The target was thioredoxin from a Betaproteobacteria bacterium.

Target sequence: MLIRCPHCKIKNRIPEDRLDEALQCGRCHQTIFEGAVVDLSESEWADIANHSNRLMVIDFWAEWCGPCKTMAPQFEIVASQLPAIRFAKINTDLAPNLSSTLAIRSIPTLLLWKNGRELDRRAGAMPASALRAWLERHGSDRS

Starting nanobody (VHH), numbered sequentially along the chain: QVQLQESGGGLVQPGGSLRLSCAASGTAVSIANLGWYRQAPGKERELVASIYVDGGPIYAESVEGRFTISRDNVKNTLYLQMNSLKPEDTAMYYCRDRRSMSWGQGTQVTVSS

Computed backbone of the complex, before any changes:
């Protein structure tokens, strides 16, 4: 599959069986899924959902959505703080089928995904501290 | 409650033209973020054209220069003018309110000789 580097924007070919590894961009050598927000198309999401077991949080957004744009830098801050969690964003204007399948009824919506299923979701913008606390509750389940 | 109803589809020969209409209620087309999407046989829905409140229209590359999106604020209706139609434009065409994620029922466009 082809995944765009969040740093230099070049597309990287990633075999499905290596998707859960610590992957670096072939051009800029920075990590693709750790510490940054990856912009995914709905087809790229479908590939990840079918082949990845990693914990991922997804920001569903659109260009016309003011609260989405206010939240975007907060989402990036938390991504840099929690590199063990994969952070992605999906533009709902360009992802109509996924938005329908997941019943995304408003934006921004944050969706937490692992092992091929939704774990939780939150509608509405939130500050970095609330986002981090929400994610850490799911990441702290060690029993 | 947003409701959308498309009309204007039909059978047309290659090179022909159609104008699709989307009558809206529960939202005003003057302030809505509406778009046209299509679903070809065996494929998923894709964005064809969108219109923004304070921006110019955006078109899929495959239809740019051939299709024109517009709105009539008095009739509260969104339009898609489709010119130079090709067989690959054959699809069910949907109007979508991108804010509420609401869809119309669709109108079939078939381009065949």
């Amino acid at each position: 599959m082809l995944i765009r580097c969040p740093h230099c924007k070049i597309k990287n070919r990633i075999p499905e069986d290596r998707l859960d590894e610590a992957l670096q961009c072939g051009r800029c050598h920075q990590t693709i899924f750790e510490g940054a927000v990856v912009d995914l198309s709905e087809s790229e999401w479908a590939d990840i959902a079918n082949h990845s077991n990693r914990l991922m949080v997804i920001d569903f957004w659109a260009e016309w959505c003011g609260p989405c744009k206010t939240m975007a830098p907060q989402f990036e801050i938390v991504a840099s703080q929690l590199p063990a969690i994969r952070f992605a964003k999906i533009n709902t204007d360009l992802a109509p089928n996924l938005s329908s399948t997941l019943a995304i009824r408003s934006i921004p919506t944050l969706l937490l995904w692992k092992n091929g299923r939704e774990l939780d979701r939150r509608a509405g913008a939130m500050p970095a501290s609330a986002l981090r606390a929400w994610l850490e509750r799911h990441g702290s389940d060690r029993s | 409650q947003v409701q959308l109803q498309e009309s204007g589809g039909g059978l047309v020969q290659p090179g022909g033209s159609l104008r699709l209409s989307c009558a809206a209620s529960g939202t005003a087309v003057s302030i809505a973020n509406l778009g046209w999407y299509r679903q070809a046989p065996g494929k998923e829905r894709e964005l064809v054209a969108s219109i923004y409140v304070d921006g110019g229209p955006i078109y899929a590359e495959s239809v740019e220069g051939r299709f024109t999106i517009s709105r009539d604020n008095v009739k509260n209706t969104l339009y898609l003018q489709m010119n130079s139609l090709k067989p690959e434009d054959t699809a069910m065409y949907y109007c979508r309110d991108r804010r509420s994620m609401s869809w119309g029922q669709g109108t079939q466009v078939t381009v065949s000789s």

Every structure and every effect on binding reported here was computed, and none was measured.

## Round 1: R99D

R99D came out behind the starting design in the prediction. Binder R99, in CDR3, had rested against target W64, and with aspartate the nanobody could no longer be placed reliably. A short, negatively charged side chain was probably a poor neighbor for the tryptophan ring. The mutation was dropped.

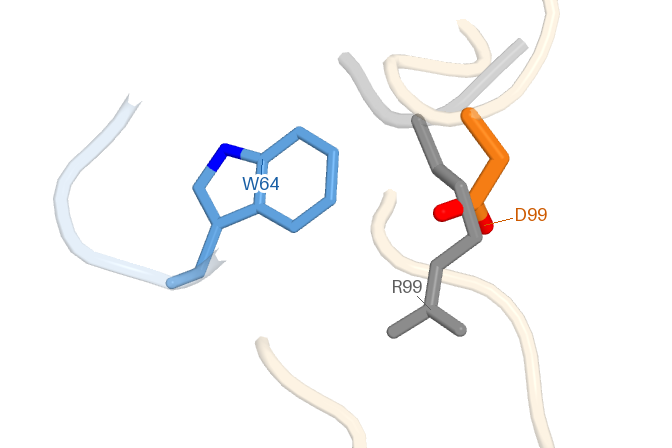
R99D beside target W64, with the old side chain in gray, the new one in orange and target residues in blue. Each close-up shows one of several predicted models, with close polar atoms joined by dashes; some don't hold up in repeat predictions, and the text doesn't count them.

## Round 2: N33Y/R96A

The predicted effect of N33Y/R96A was negative. Binder N33, in CDR1, had touched target W64, while R96, in CDR3, had hydrogen-bonded to the backbone of target T92 and leaned on target P96. The variant had no dependable pose. Alanine's side chain cannot make that bond, but the bulky tyrosine may also have contributed. Neither was kept.

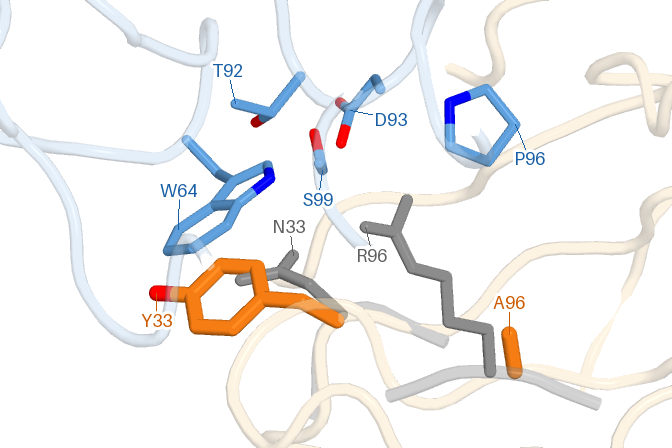
N33Y/R96A with target W64, T92, D93 and P96.

## Round 3: M101L

M101L fell behind the starting design in the prediction and was discarded. The CDR3 methionine had lain against target T92 and R105, and leucine left the binding mode uncertain. Both are hydrophobic and similar in size, so leucine's shorter, branched shape may have suited this surface less well.

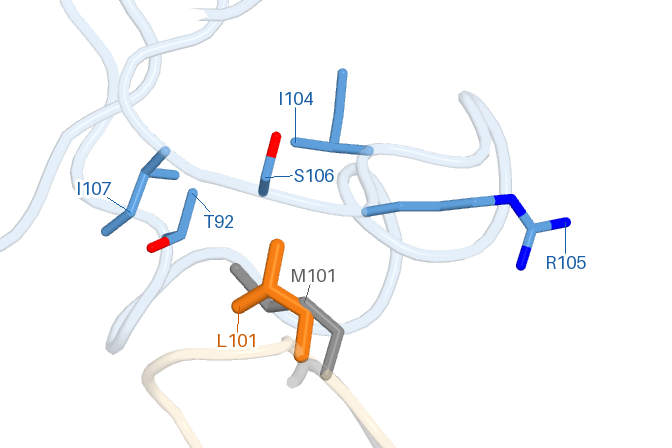
M101L near target T92 and I104 through I107.

## Round 4: N33P

N33P came out far ahead in the prediction and became the running best. Proline kept the contact that asparagine had made with target W64, and binder Y52, in CDR2, now met the same tryptophan. Proline rings often sit well against aromatic faces, and the restricted backbone may also have held CDR1 in a favorable shape.

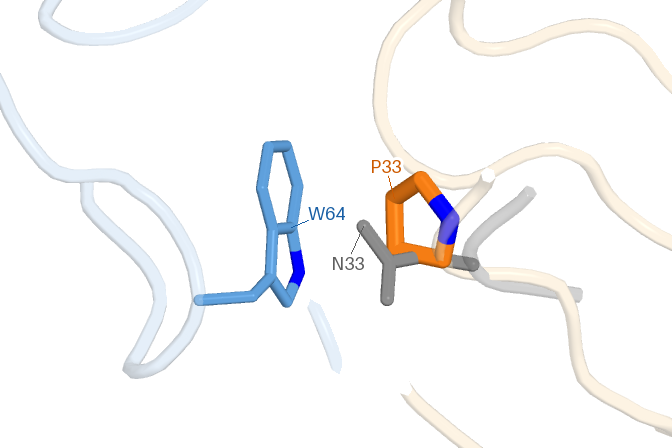
N33P next to target W64.

## Round 5: R98K/M101F

R98K/M101F had a positive predicted effect, and both CDR3 mutations were carried forward. Lysine preserved arginine's contacts with target W64 and D93, including the salt bridge to D93. Phenylalanine retained target T92 and R105 and also reached I104 and S106, while binder R96 lost its contact with target P96. The ring's broader coverage was a plausible source of the gain, although neither mutation was tested alone.

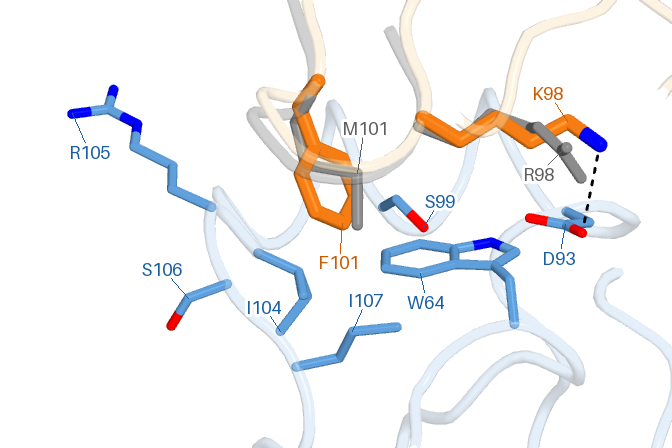
R98K/M101F with target W64, D93 and I104 through I107.

## Round 6: P33D/F101H

In the prediction, P33D/F101H landed far behind the running best and was dropped. Binder P33 had sat against target W64, and F101 against target T92 and I104 through S106, but no trustworthy pose emerged for the variant. Both mutations made a nonpolar contact more polar, so either could have been responsible.

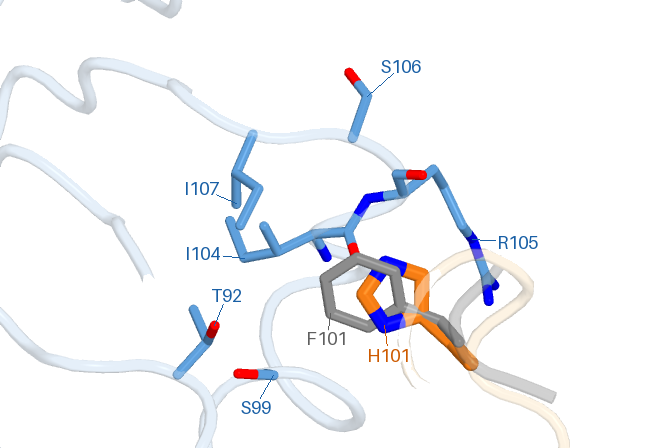
F101H among target T92, S99 and I104 through I107.

## Round 7: P57I

The predicted effect of P57I was strongly negative, so proline stayed. Neither residue at this CDR2 position made a lasting contact with the target, and binder F101 even gained one with target S99. The contacts did not explain the loss, though proline may have supported the loop's shape.

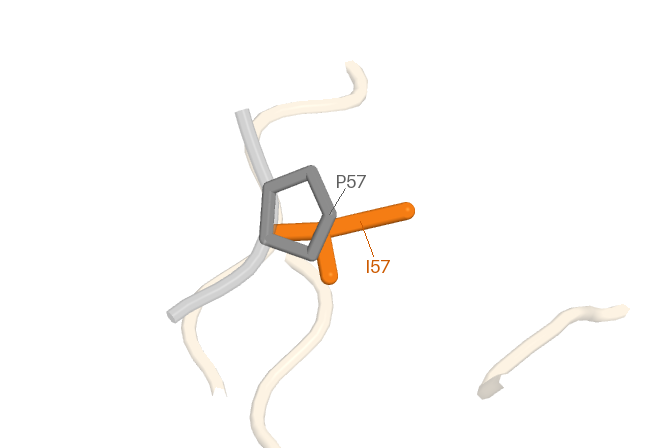
P57I, with no target residue close enough to be drawn.

## Round 8: F101L

F101L came out far behind in the prediction and was not kept. Leucine still touched target I104, R105 and S106 but no longer reached T92. Elsewhere, binder L47 lost target L94, binder R96 regained target P96, and binder W103 formed a hydrogen bond to target S100. Those gains did not compensate, suggesting that position 101 needed the reach and flat face of a ring as well as hydrophobicity.

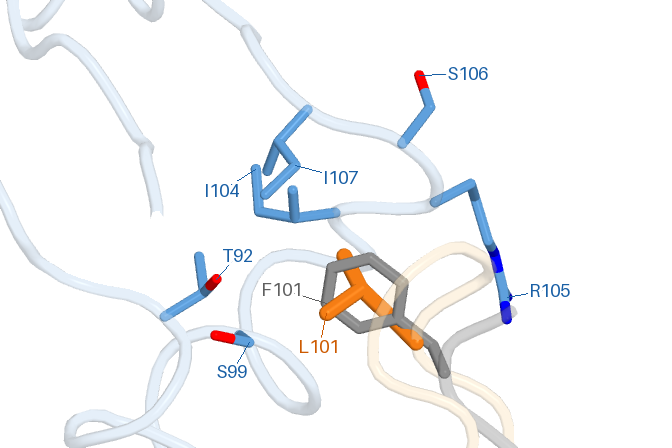
F101L beside target T92, S99 and I104 through I107.

## Round 9: Y52T/S100R

Y52T/S100R moved ahead in the prediction and became the running best. The smaller threonine maintained tyrosine's contact with target W64. Binder position 100, in CDR3, had no persistent target contact as either serine or arginine, while neighboring F101 picked up target S99. That contact had also appeared in the unfavorable round 7, so it was a weak explanation, and the gain could not be assigned to either mutation.

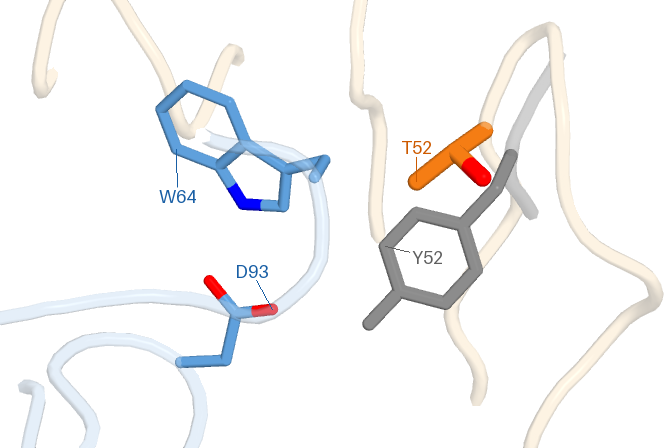
Y52T with target W64 and D93.

## Round 10: K98N/F101V

K98N/F101V had a large negative predicted effect and was discarded. Asparagine still touched target D93, but traded the salt bridge for a hydrogen bond and lost target W64. Binder F101 had by now covered target T92, S99 and I104 through I107, whereas valine held none of them steadily. Binder R96 also lost its bond to the target T92 backbone. The damage was probably spread across these sites.

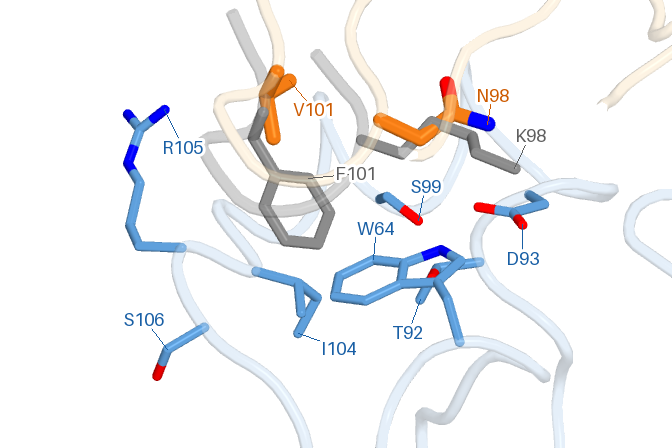
K98N/F101V with target W64, T92, D93 and I104 through S106.

## Round 11: S50Y

With S50Y, the design dropped far behind in the prediction. The CDR2 serine had made no stable target contact, yet tyrosine left the complex without a reliable arrangement. The large ring may have crowded the binder residues around target W64 and D93. Serine was retained.

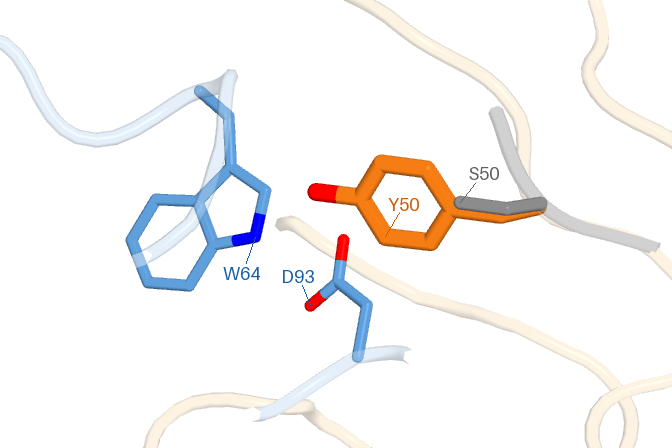
S50Y laid onto the earlier design's pose, near target W64 and D93.

## Round 12: K98Y/R99V

The predicted effect of K98Y/R99V was heavily negative, and the running best stood. Both original side chains had lain against target W64, and binder K98 had paired with target D93. The variant could not be positioned with confidence. Tyrosine cannot supply that salt bridge, a likely cost, although valine's share was not separated.

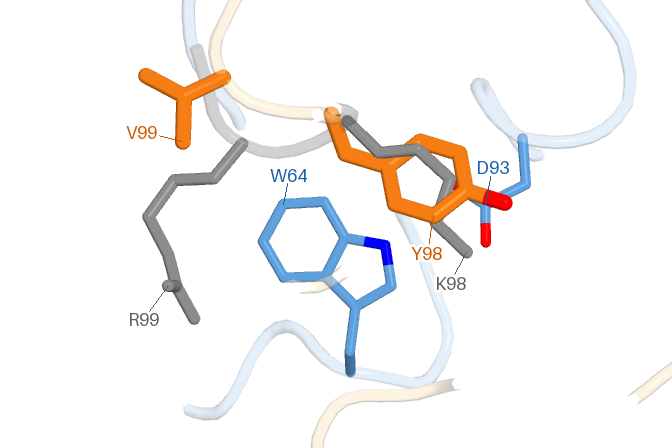
K98Y/R99V overlaid on the earlier design's pose, with target W64 and D93.

## Round 13: R96P/R99L

R96P/R99L ended up far behind in the prediction and was dropped. Leucine preserved the contact of binder R99 with target W64. Proline, however, lost binder R96's hydrogen bond to the target T92 backbone and made no lasting contact of its own, and binder L47 came away from target L94. The missing bond or a distorted CDR3 seemed the likelier cause, though the pair was only tested together.

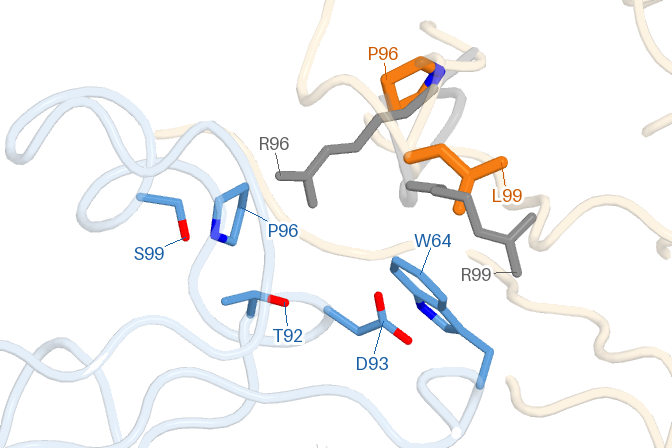
R96P/R99L near target W64, T92, D93 and P96.

## Round 14: F101K

For F101K, the predicted effect was strongly negative, so phenylalanine stayed. Its ring had spanned target T92, S99 and I104 through I107, and lysine gave no convincing pose. A flexible, charged chain probably could not replace that broad nonpolar surface, and it may also have been repelled by target R105.

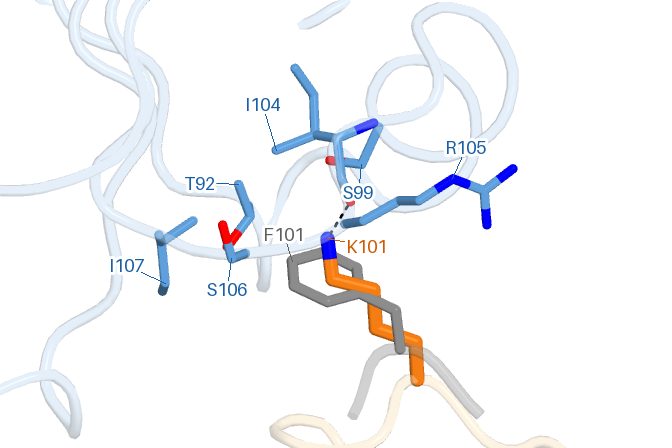
F101K among target T92, S99 and I104 through I107.

## Round 15: P33Y/K98Y

P33Y/K98Y came out far behind in the prediction, and neither mutation was kept. Binder P33 and K98 had both touched target W64, with K98 also forming the salt bridge to target D93. The variant's placement was uncertain. Crowding around the tryptophan, loss of the charge pair, or both could have accounted for the result.

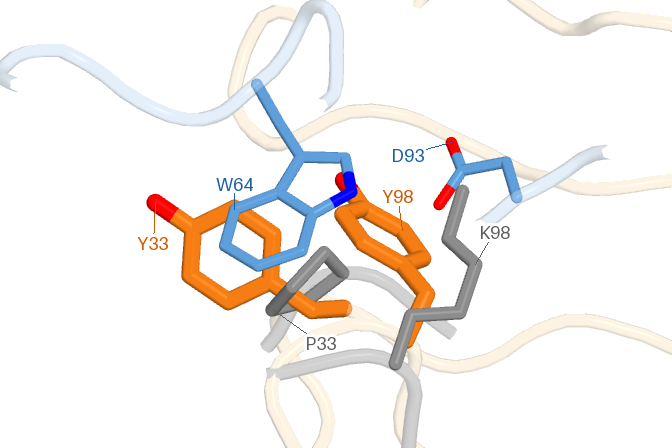
P33Y/K98Y placed on the earlier design's pose, beside target W64 and D93.

## Round 16: R99A

R99A came out about level in the prediction, leaving the running best unchanged. Alanine touched target W64, as arginine had. This suggested that the contact relied on atoms near the backbone, and that the setback in round 1 owed more to adding aspartate than to removing arginine.

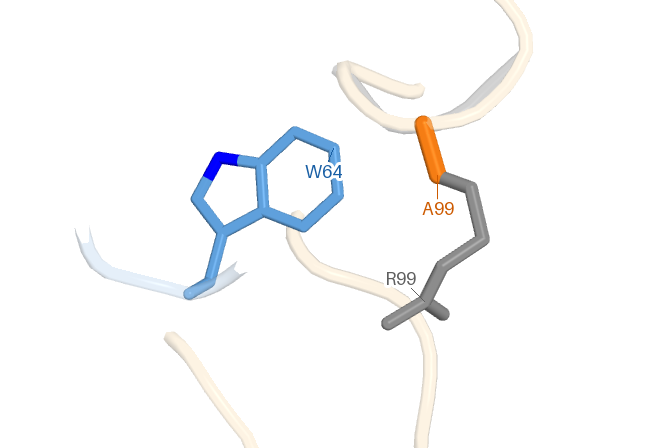
R99A next to target W64.

## Round 17: P33H/R96Y

P33H/R96Y had a large negative predicted effect and was discarded. Histidine stayed against target W64, as proline had, but tyrosine lost binder R96's bond to the target T92 backbone and found no steady partner. This echoed round 13, although giving up the rigid proline may have mattered too.

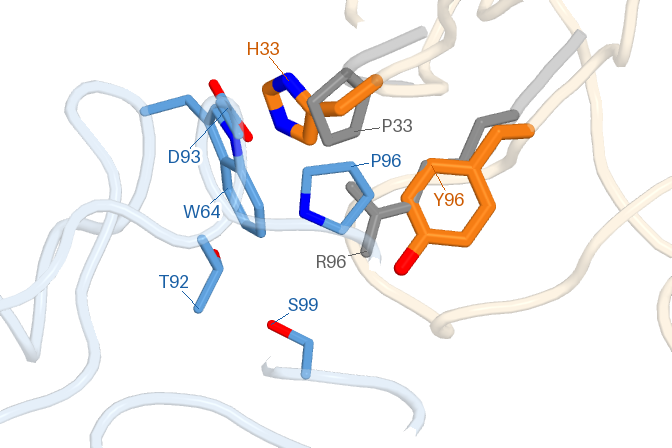
P33H/R96Y with target W64, T92, D93 and P96.

## The final design

The overall best was the design from round 9, carrying N33P/Y52T/R98K/S100R/M101F. It came out far ahead of the start in the prediction, with a confidently modelled interface.

Final sequence: QVQLQESGGGLVQPGGSLRLSCAASGTAVSIAPLGWYRQAPGKERELVASITVDGGPIYAESVEGRFTISRDNVKNTLYLQMNSLKPEDTAMYYCRDKRRFSWGQGTQVTVSS

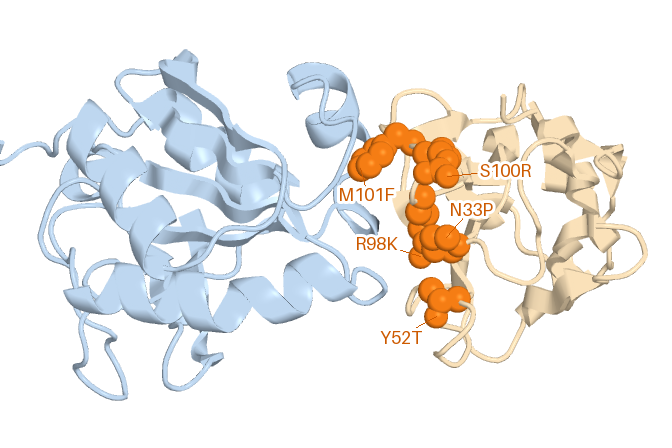
The final complex, with the target in pale blue, the binder in pale orange and the side chains that differ from the start as orange spheres.

## What the predictions favored

Around target W64, the predictions favored a compact, rigid proline at binder position 33, the only single mutation to bring a gain. Threonine was sufficient to keep the contact at position 52. Position 99 accepted arginine or alanine, but aspartate was disfavored.

At target D93 and T92, the favored designs had long, positively charged side chains: lysine or arginine at binder position 98 for the salt bridge, and arginine at 96 for the backbone hydrogen bond. Every variant that removed either charge fell behind, although each also carried another mutation.

Across target T92, S99 and I104 through I107, the preference was for a broad, nonpolar ring at binder position 101. Leucine and lysine each did far worse than phenylalanine, as did pairs containing histidine or valine.

The binder framework supplied the remaining contacts: Y37 with target D93 and P96, E44 and R45 with target N97, L47 with target L94, and W103 with target P96. Binder E44 also sat near the like-charged target E42. These positions were never varied, so their preferences remained unknown.

The predictions argued against shrinking or charging binder F101, giving up the bonds to target T92 and D93, and assuming that positions without contacts were free to change, since both S50Y and P57I in CDR2 carried large predicted costs.